The target was lysozyme from Liberibacter.

Target sequence: MKFLTQVFKVSPSLIDAGENRISAIGDFVFNLGIARYRGSTLRKRVDVGDWKSASDECKKWCSAGQEKLRGLVLRRKVEADLLLKD

Starting minibinder sequence: MDEKYEKFLKGIPPSIMEEVSKLFIEGMELMSKLPESKRREFFEKTDELALDVVDEKISAEEAKEKMEEYIKSQ

This is the structural model for those sequences.
Amino acid sequence: MKFLTQVFKVSPSLIDAGENRISAIGDFVFNLGIARYRGSTLRKRVDVGDWKSASDECKKWCSAGQEKLRGLVLRRKVEADLLLKD
Amino acid sequence: MDEKYEKFLKGIPPSIMEEVSKLFIEGMELMSKLPESKRREFFEKTDELALDVVDEKISAEEAKEKMEEYIKSQ
């Protein structure tokens, strides 16, 4: 997928981090975009392999409109859990 | 994240969370088969289906079937 190529260019270490972590960041980037990921503290934690901090940072990205917020909270939780599964 | 959303997450059984996780992963795989112009709508559809599963309006199996039908209709 084209957006996974972008993710690996921004975070090369992710290639070897495990399928769960790749899926989590892929889902995040698909949802919120590569530009937001590139500039995020989440990316910084991913790049150094601090998965606990990455999981905590991921959960913060759920502020939006009212009804769509439940969906973002659920999706961020799934991503945060995947970051800790590997 | 405020306390109402923490309570929302705590109320979801672990087995349901696992099913939602699978739904999102399968959604990404299916979304990759769509033209870029249609991927945002599909992503929003998967959010709606996941919430319907959490709210017990449909089963995880029904949600998966609806995702696949959406893809076929595109």
């Amino acid at each position: 997928m084209k957006f996974l190529t972008q993710v690996f260019k921004v975070s090369p270490s992710l290639i070897d981090a495990g399928e769960n972590r790749i899926s989590a960041i892929g889902d995040f980037v698909f949802n919120l975009g590569i530009a937001r990921y590139r500039g995020s503290t989440l990316r910084k934690r991913v790049d150094v392999g601090d998965w606990k901090s990455a999981s905590d940072e991921c959960k913060k990205w759920c502020s939006a409109g009212q009804e769509k917020l439940r969906g973002l909270v659920l999706r961020r939780k799934v991503e945060a859990d995947l970051l800790l599964k590997d | 994240m405020d306390e109402k959303y923490e309570k929302f997450l705590k109320g979801i059984p672990p087995s349901i969370m696992e099913e939602v996780s699978k739904l999102f992963i399968e959604g990404m795989e299916l979304m990759s088969k769509l033209p870029e112009s249609k991927r945002r709508e599909f992503f929003e559809k998967t959010d709606e289906l996941a919430l319907d599963v959490v709210d017990e309006k449909i089963s995880a199996e029904e949600a998966k079937e609806k995702m696949e039908e959406y893809i076929k209709s595109q």

All structures and binding changes were computed rather than measured, reflecting how a structure prediction model rated each variant's interface.

The first design changed the binder's F to K at position 24 and F to R at position 43. The predicted effect was strongly negative. In the starting binder, F24 on helix 2 lay against target L74, R75 and V78, and F43 on helix 3 against target F30, N31 and R75. The variant could not be placed reliably. Both mutations put a positive charge near target R75, a plausible source of repulsion, but their effects were not separated.

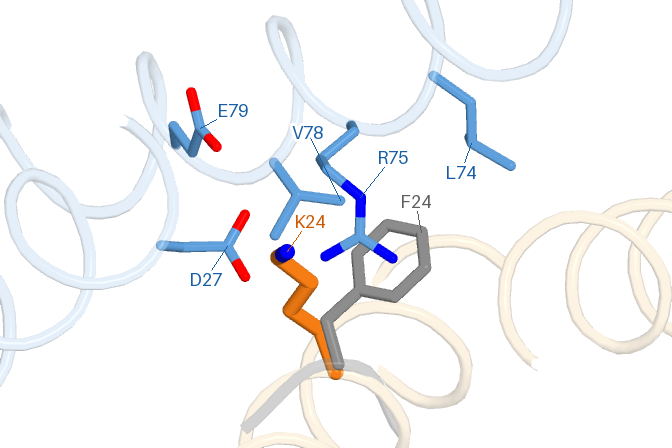
F to K at position 24, overlaid on the earlier design's pose, with the old side chain gray, the new one orange and target residues including L74, R75 and V78 blue. The close-ups each come from a single predicted structure, whose polar contacts are dashed; some don't hold up in repeat predictions, and the text doesn't count them.

Combining F to M at position 24 with D to R at position 55 was expected to reduce affinity sharply. Again, no dependable binding mode emerged. Methionine lacked the ring that had met target L74, R75 and V78, while arginine reversed the charge of binder D55, the helix 3 salt-bridge partner of target R70. Either could have been responsible.

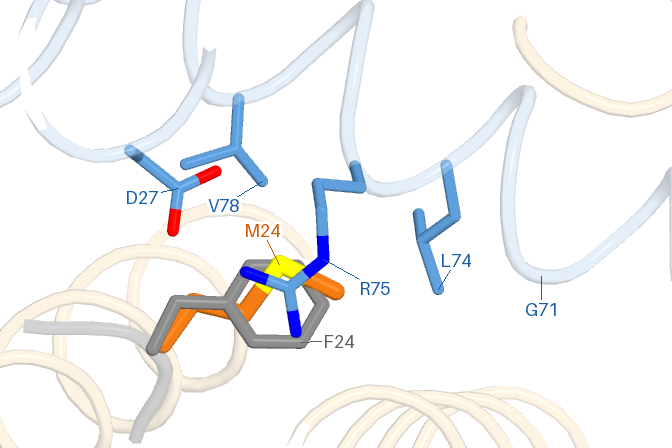
F to M at position 24, with target L74, R75 and V78.

On its own, D to L at position 55 was predicted to be damaging. The salt bridge to target R70 gave way to a glancing contact; elsewhere, binder S21 met target V78 and binder L51 left target G71. Leucine cannot pair with a charge, which probably explained the cost.

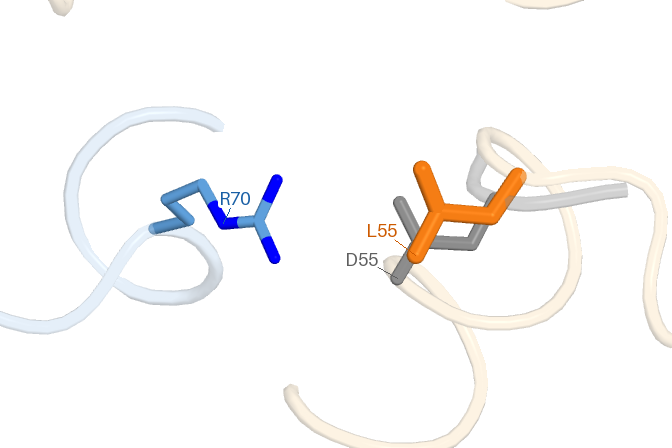
D to L at position 55, with target R70.

With M to L at position 28, predicted affinity rose. On helix 2, methionine had touched target S23, G26 and D27, whereas leucine kept D27 and reached target M1, F3 and F30. The branched side chain appeared to suit this hydrophobic, partly aromatic patch. This design replaced the starting binder as the incumbent.

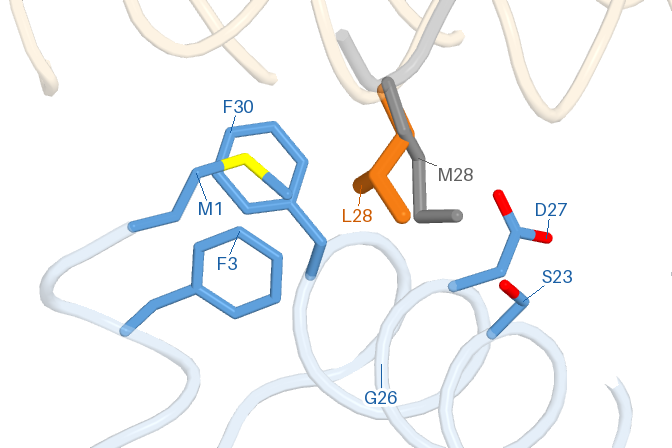
M to L at position 28, with target M1, F3, S23, G26, D27 and F30.

The next design added S to V at position 21 and R to Y at position 39, and predicted affinity fell steeply. Valine on helix 2 rested on target V78 and L82, which serine had only grazed. Tyrosine on helix 3 kept arginine's contact with target F30 and added target M1. However, binder L28 lost target M1 and F3, and binder F24 lost target L74, so the new packing may have displaced more useful contacts.

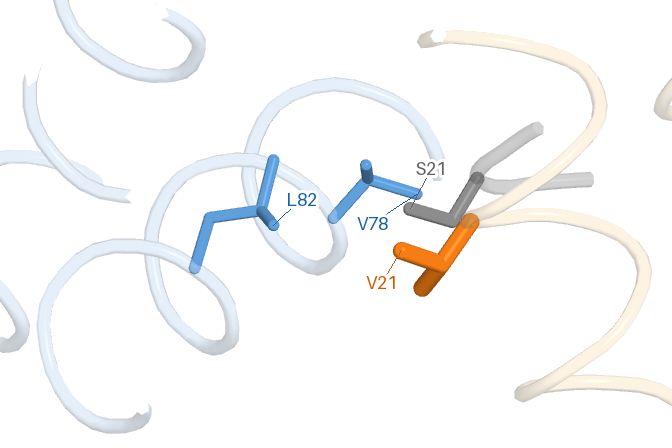
S to V at position 21, with target V78 and L82.

Introduced alone, R to Y at position 39 was predicted to be highly damaging. Both side chains lay against target F30, so the contacts offered no explanation. Tyrosine was nevertheless sufficient for a large loss in this incumbent, leaving the effect of binder V21 unresolved.

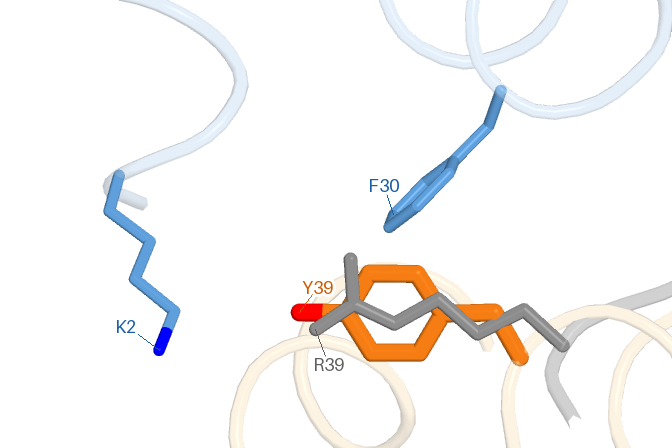
R to Y at position 39, with target K2 and F30.

Two helix 3 mutations, E to Q at position 44 and L to A at position 51, together had a negative predicted effect. Glutamine lost glutamate's marginal contact with target K68, and alanine only skimmed target R70 and G71, where leucine had sat firmly. Binder V20 and S32 also parted from target L74 and M1, respectively, and binder T46 lost its hydrogen bond to target R75. Reduced bulk at position 51 was a plausible cause, though it was not isolated.

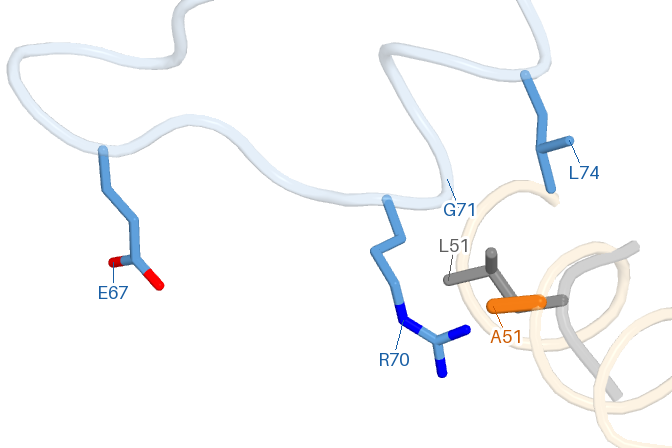
L to A at position 51, with target R70, G71 and L74.

Changing M to S at position 31, on helix 2, was expected to reduce affinity. Both residues touched target F30. Serine may have covered less of the ring in this setting, but no change of partners accounted for the result.

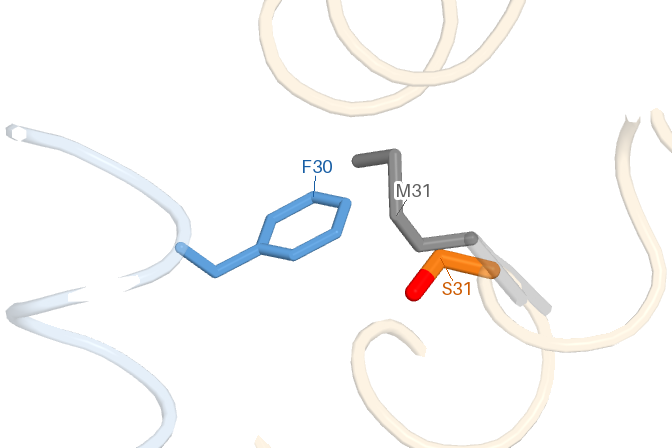
M to S at position 31, with target F30.

On helix 1, L to F at position 9 lowered predicted affinity. Leucine had contacted target V73 and K77; phenylalanine kept V73 but exchanged K77 for target R70 and L74. Binder D2 gained a salt bridge to target K59, and binder Y5 and F8 reached target K77 and L69, respectively. The larger ring may have shifted the helix into a less favorable fit despite these additions.

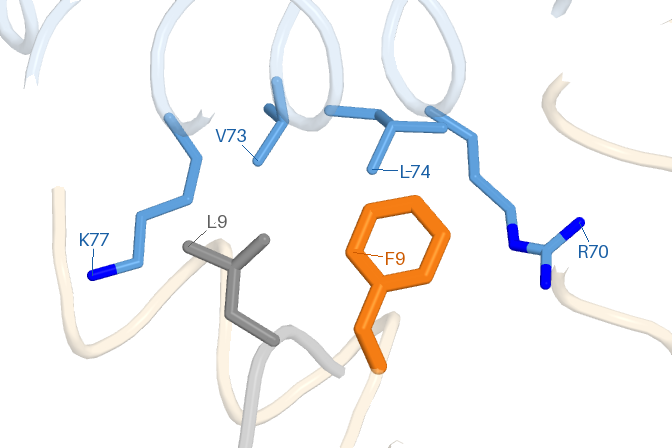
L to F at position 9, with target R70, V73, L74 and K77.

Pairing M to S at position 31 with F to N at position 43 was predicted to be advantageous. Binder S31 stayed on target F30. Asparagine gave up phenylalanine's contact with target R75 but retained target F30 and N31, and formed a hydrogen bond to the F30 backbone. Binder S21 and F42 settled against target V78 and F30, respectively, while binder S32 lost target M1 and binder T46 lost its bond to target R75. Because the serine alone had been unfavorable, the gain pointed to asparagine, probably through its amide, although it was never tested without the serine. Both mutations joined L28 in the new incumbent.

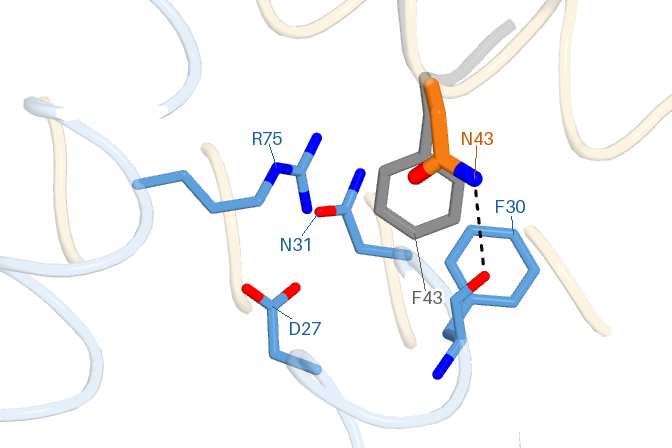
F to N at position 43, with target F30, N31 and R75.

Mutating Y to D at position 5 was predicted to be tolerated, with essentially no change. This helix 1 tyrosine had lain against target K68, R70 and V73 and hydrogen-bonded to the K68 backbone. Aspartate still touched K68 and V73 and made a salt bridge with the lysine. Binder L9 gained target L74 and binder N43 bonded to target R75, but the bridge from binder D55 to target R70 disappeared. Gains and losses seemed to cancel, and the incumbent was retained.

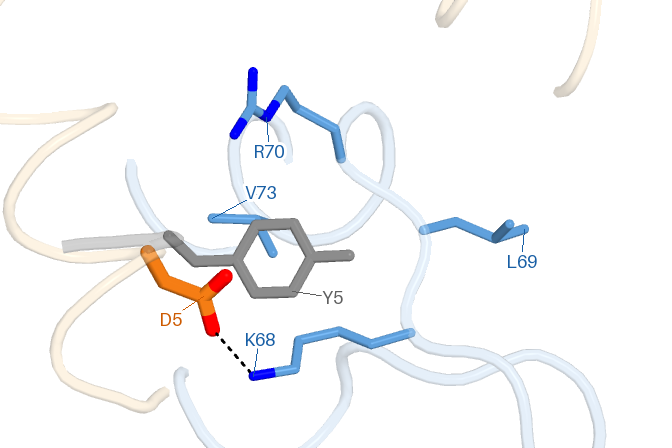
Y to D at position 5, with target K68, R70 and V73.

Predicted affinity fell sharply with L to N at position 28. In the incumbent, leucine spanned target M1, F3, G26, D27 and F30. Asparagine hydrogen-bonded to D27 and still touched F30 but lost the rest, and binder I25 separated from target L82. A polar bond was apparently poor compensation for hydrophobic coverage of this patch.

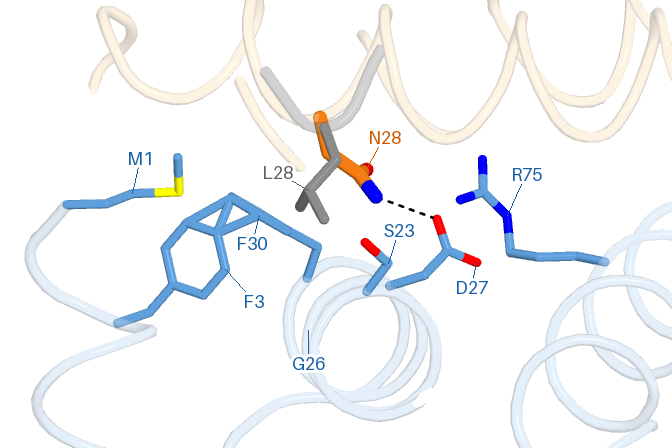
L to N at position 28, with target M1, F3, D27 and F30.

A design carrying M to W at position 17 and F to Y at position 42 had a strongly negative predicted effect. Position 17 on helix 2 still met target L74 and K77, and position 42 on helix 3 still met target F30. Binder L9 gained target L74, while binder E18 lost its salt bridge to target K85. The bulky indole or the added hydroxyl may have fitted poorly, but the contacts did not single out either.

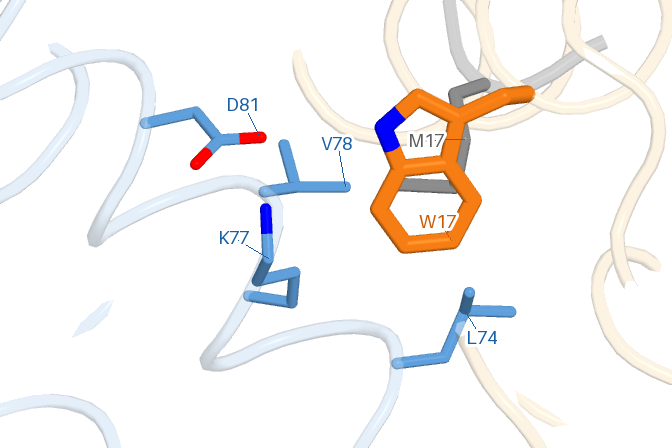
M to W at position 17, with target L74, K77, V78 and D81.

Together, S to G at position 21 and D to T at position 47 were expected to reduce affinity. Glycine scarcely reached target V78, on which serine had rested. On helix 3, threonine kept target G71 but replaced aspartate's salt bridge to target R75 with a hydrogen bond. Among other shifts, binder N43 and T46 gained hydrogen bonds to target N31 and R75, respectively, and binder E18 lost target K85. Either the missing charge or glycine's low helix propensity could have outweighed the new bonds.

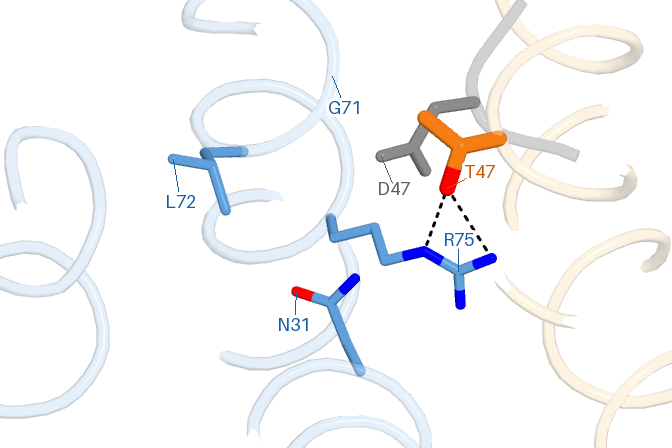
D to T at position 47, with target N31, G71 and R75.

The mutation S to D at position 31 was predicted to be damaging. Aspartate preserved serine's contact with target F30 and added target F3. A carboxylate beside these aromatic rings probably paid a desolvation cost without finding a charged partner.

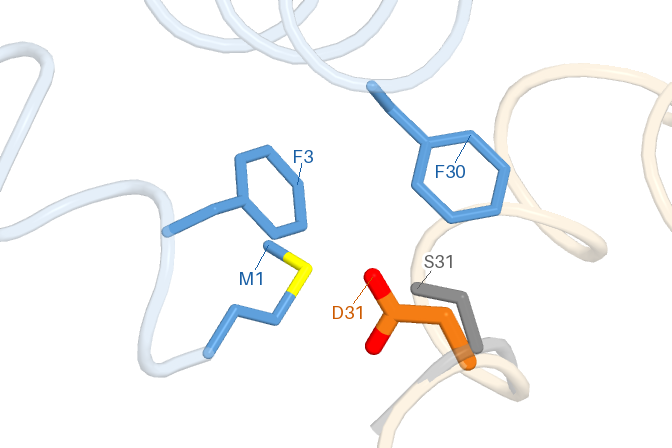
S to D at position 31, with target M1, F3 and F30.

Applied to the incumbent carrying S31 and N43, R to Y at position 39 was expected to enhance affinity. Arginine had touched only target F30, whereas tyrosine lay against both F3 and F30. Binder L28 added target S23 and binder N43 hydrogen-bonded to target R75, although binder E18 and I25 lost target K85 and L82, respectively. The same mutation had been strongly unfavorable alongside binder M31 and F43, suggesting that their smaller replacements left room for tyrosine to join the target's aromatic pair. The mutation was kept.

This design was the best overall, with predicted binding far better than that of the starting binder. It combined M to L at position 28, M to S at position 31, R to Y at position 39 and F to N at position 43.

Final sequence: MDEKYEKFLKGIPPSIMEEVSKLFIEGLELSSKLPESKYREFNEKTDELALDVVDEKISAEEAKEKMEEYIKSQ

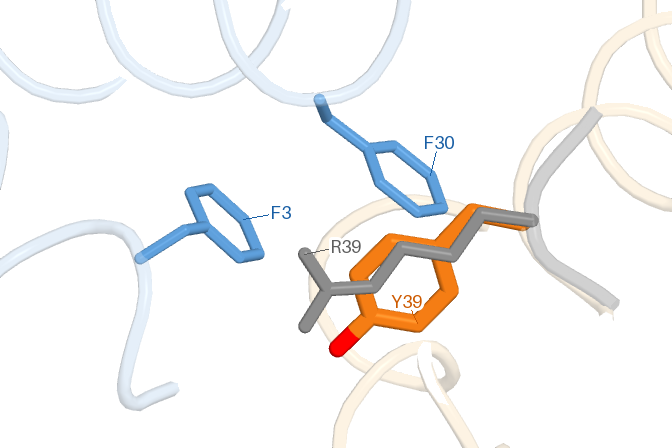
R to Y at position 39, with target F3 and F30.



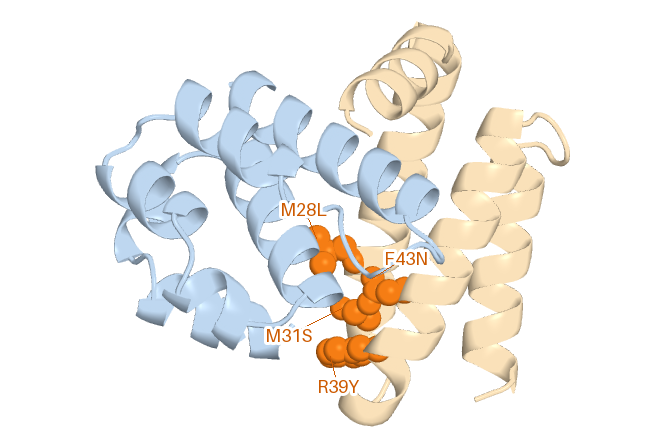
The final complex, with the target pale blue, the binder pale orange and side chains that differ from the start as orange spheres.

Overall, the predictions favored hydrophobic coverage of target M1, F3 and F30, with leucine at binder position 28 and phenylalanine retained at 42. They favored asparagine at 43, bonding to the target's F30 backbone and R75, and tyrosine at 39 only once binder S31 and N43 were present. Along the target helix from L69 to V78, binder L9, M17, F24 and L51 supplied nonpolar packing, while acidic D47 and D55 paired with target R75 and R70. Of those binder positions, only 9 and 55 were tested alone. Binder position 5 accepted either tyrosine or aspartate. The predictions disfavored asparagine at 28, aspartate at 31, phenylalanine at 9 and loss of the acid at 55, as well as, on the evidence of paired mutations, positive charges facing target R70 and R75.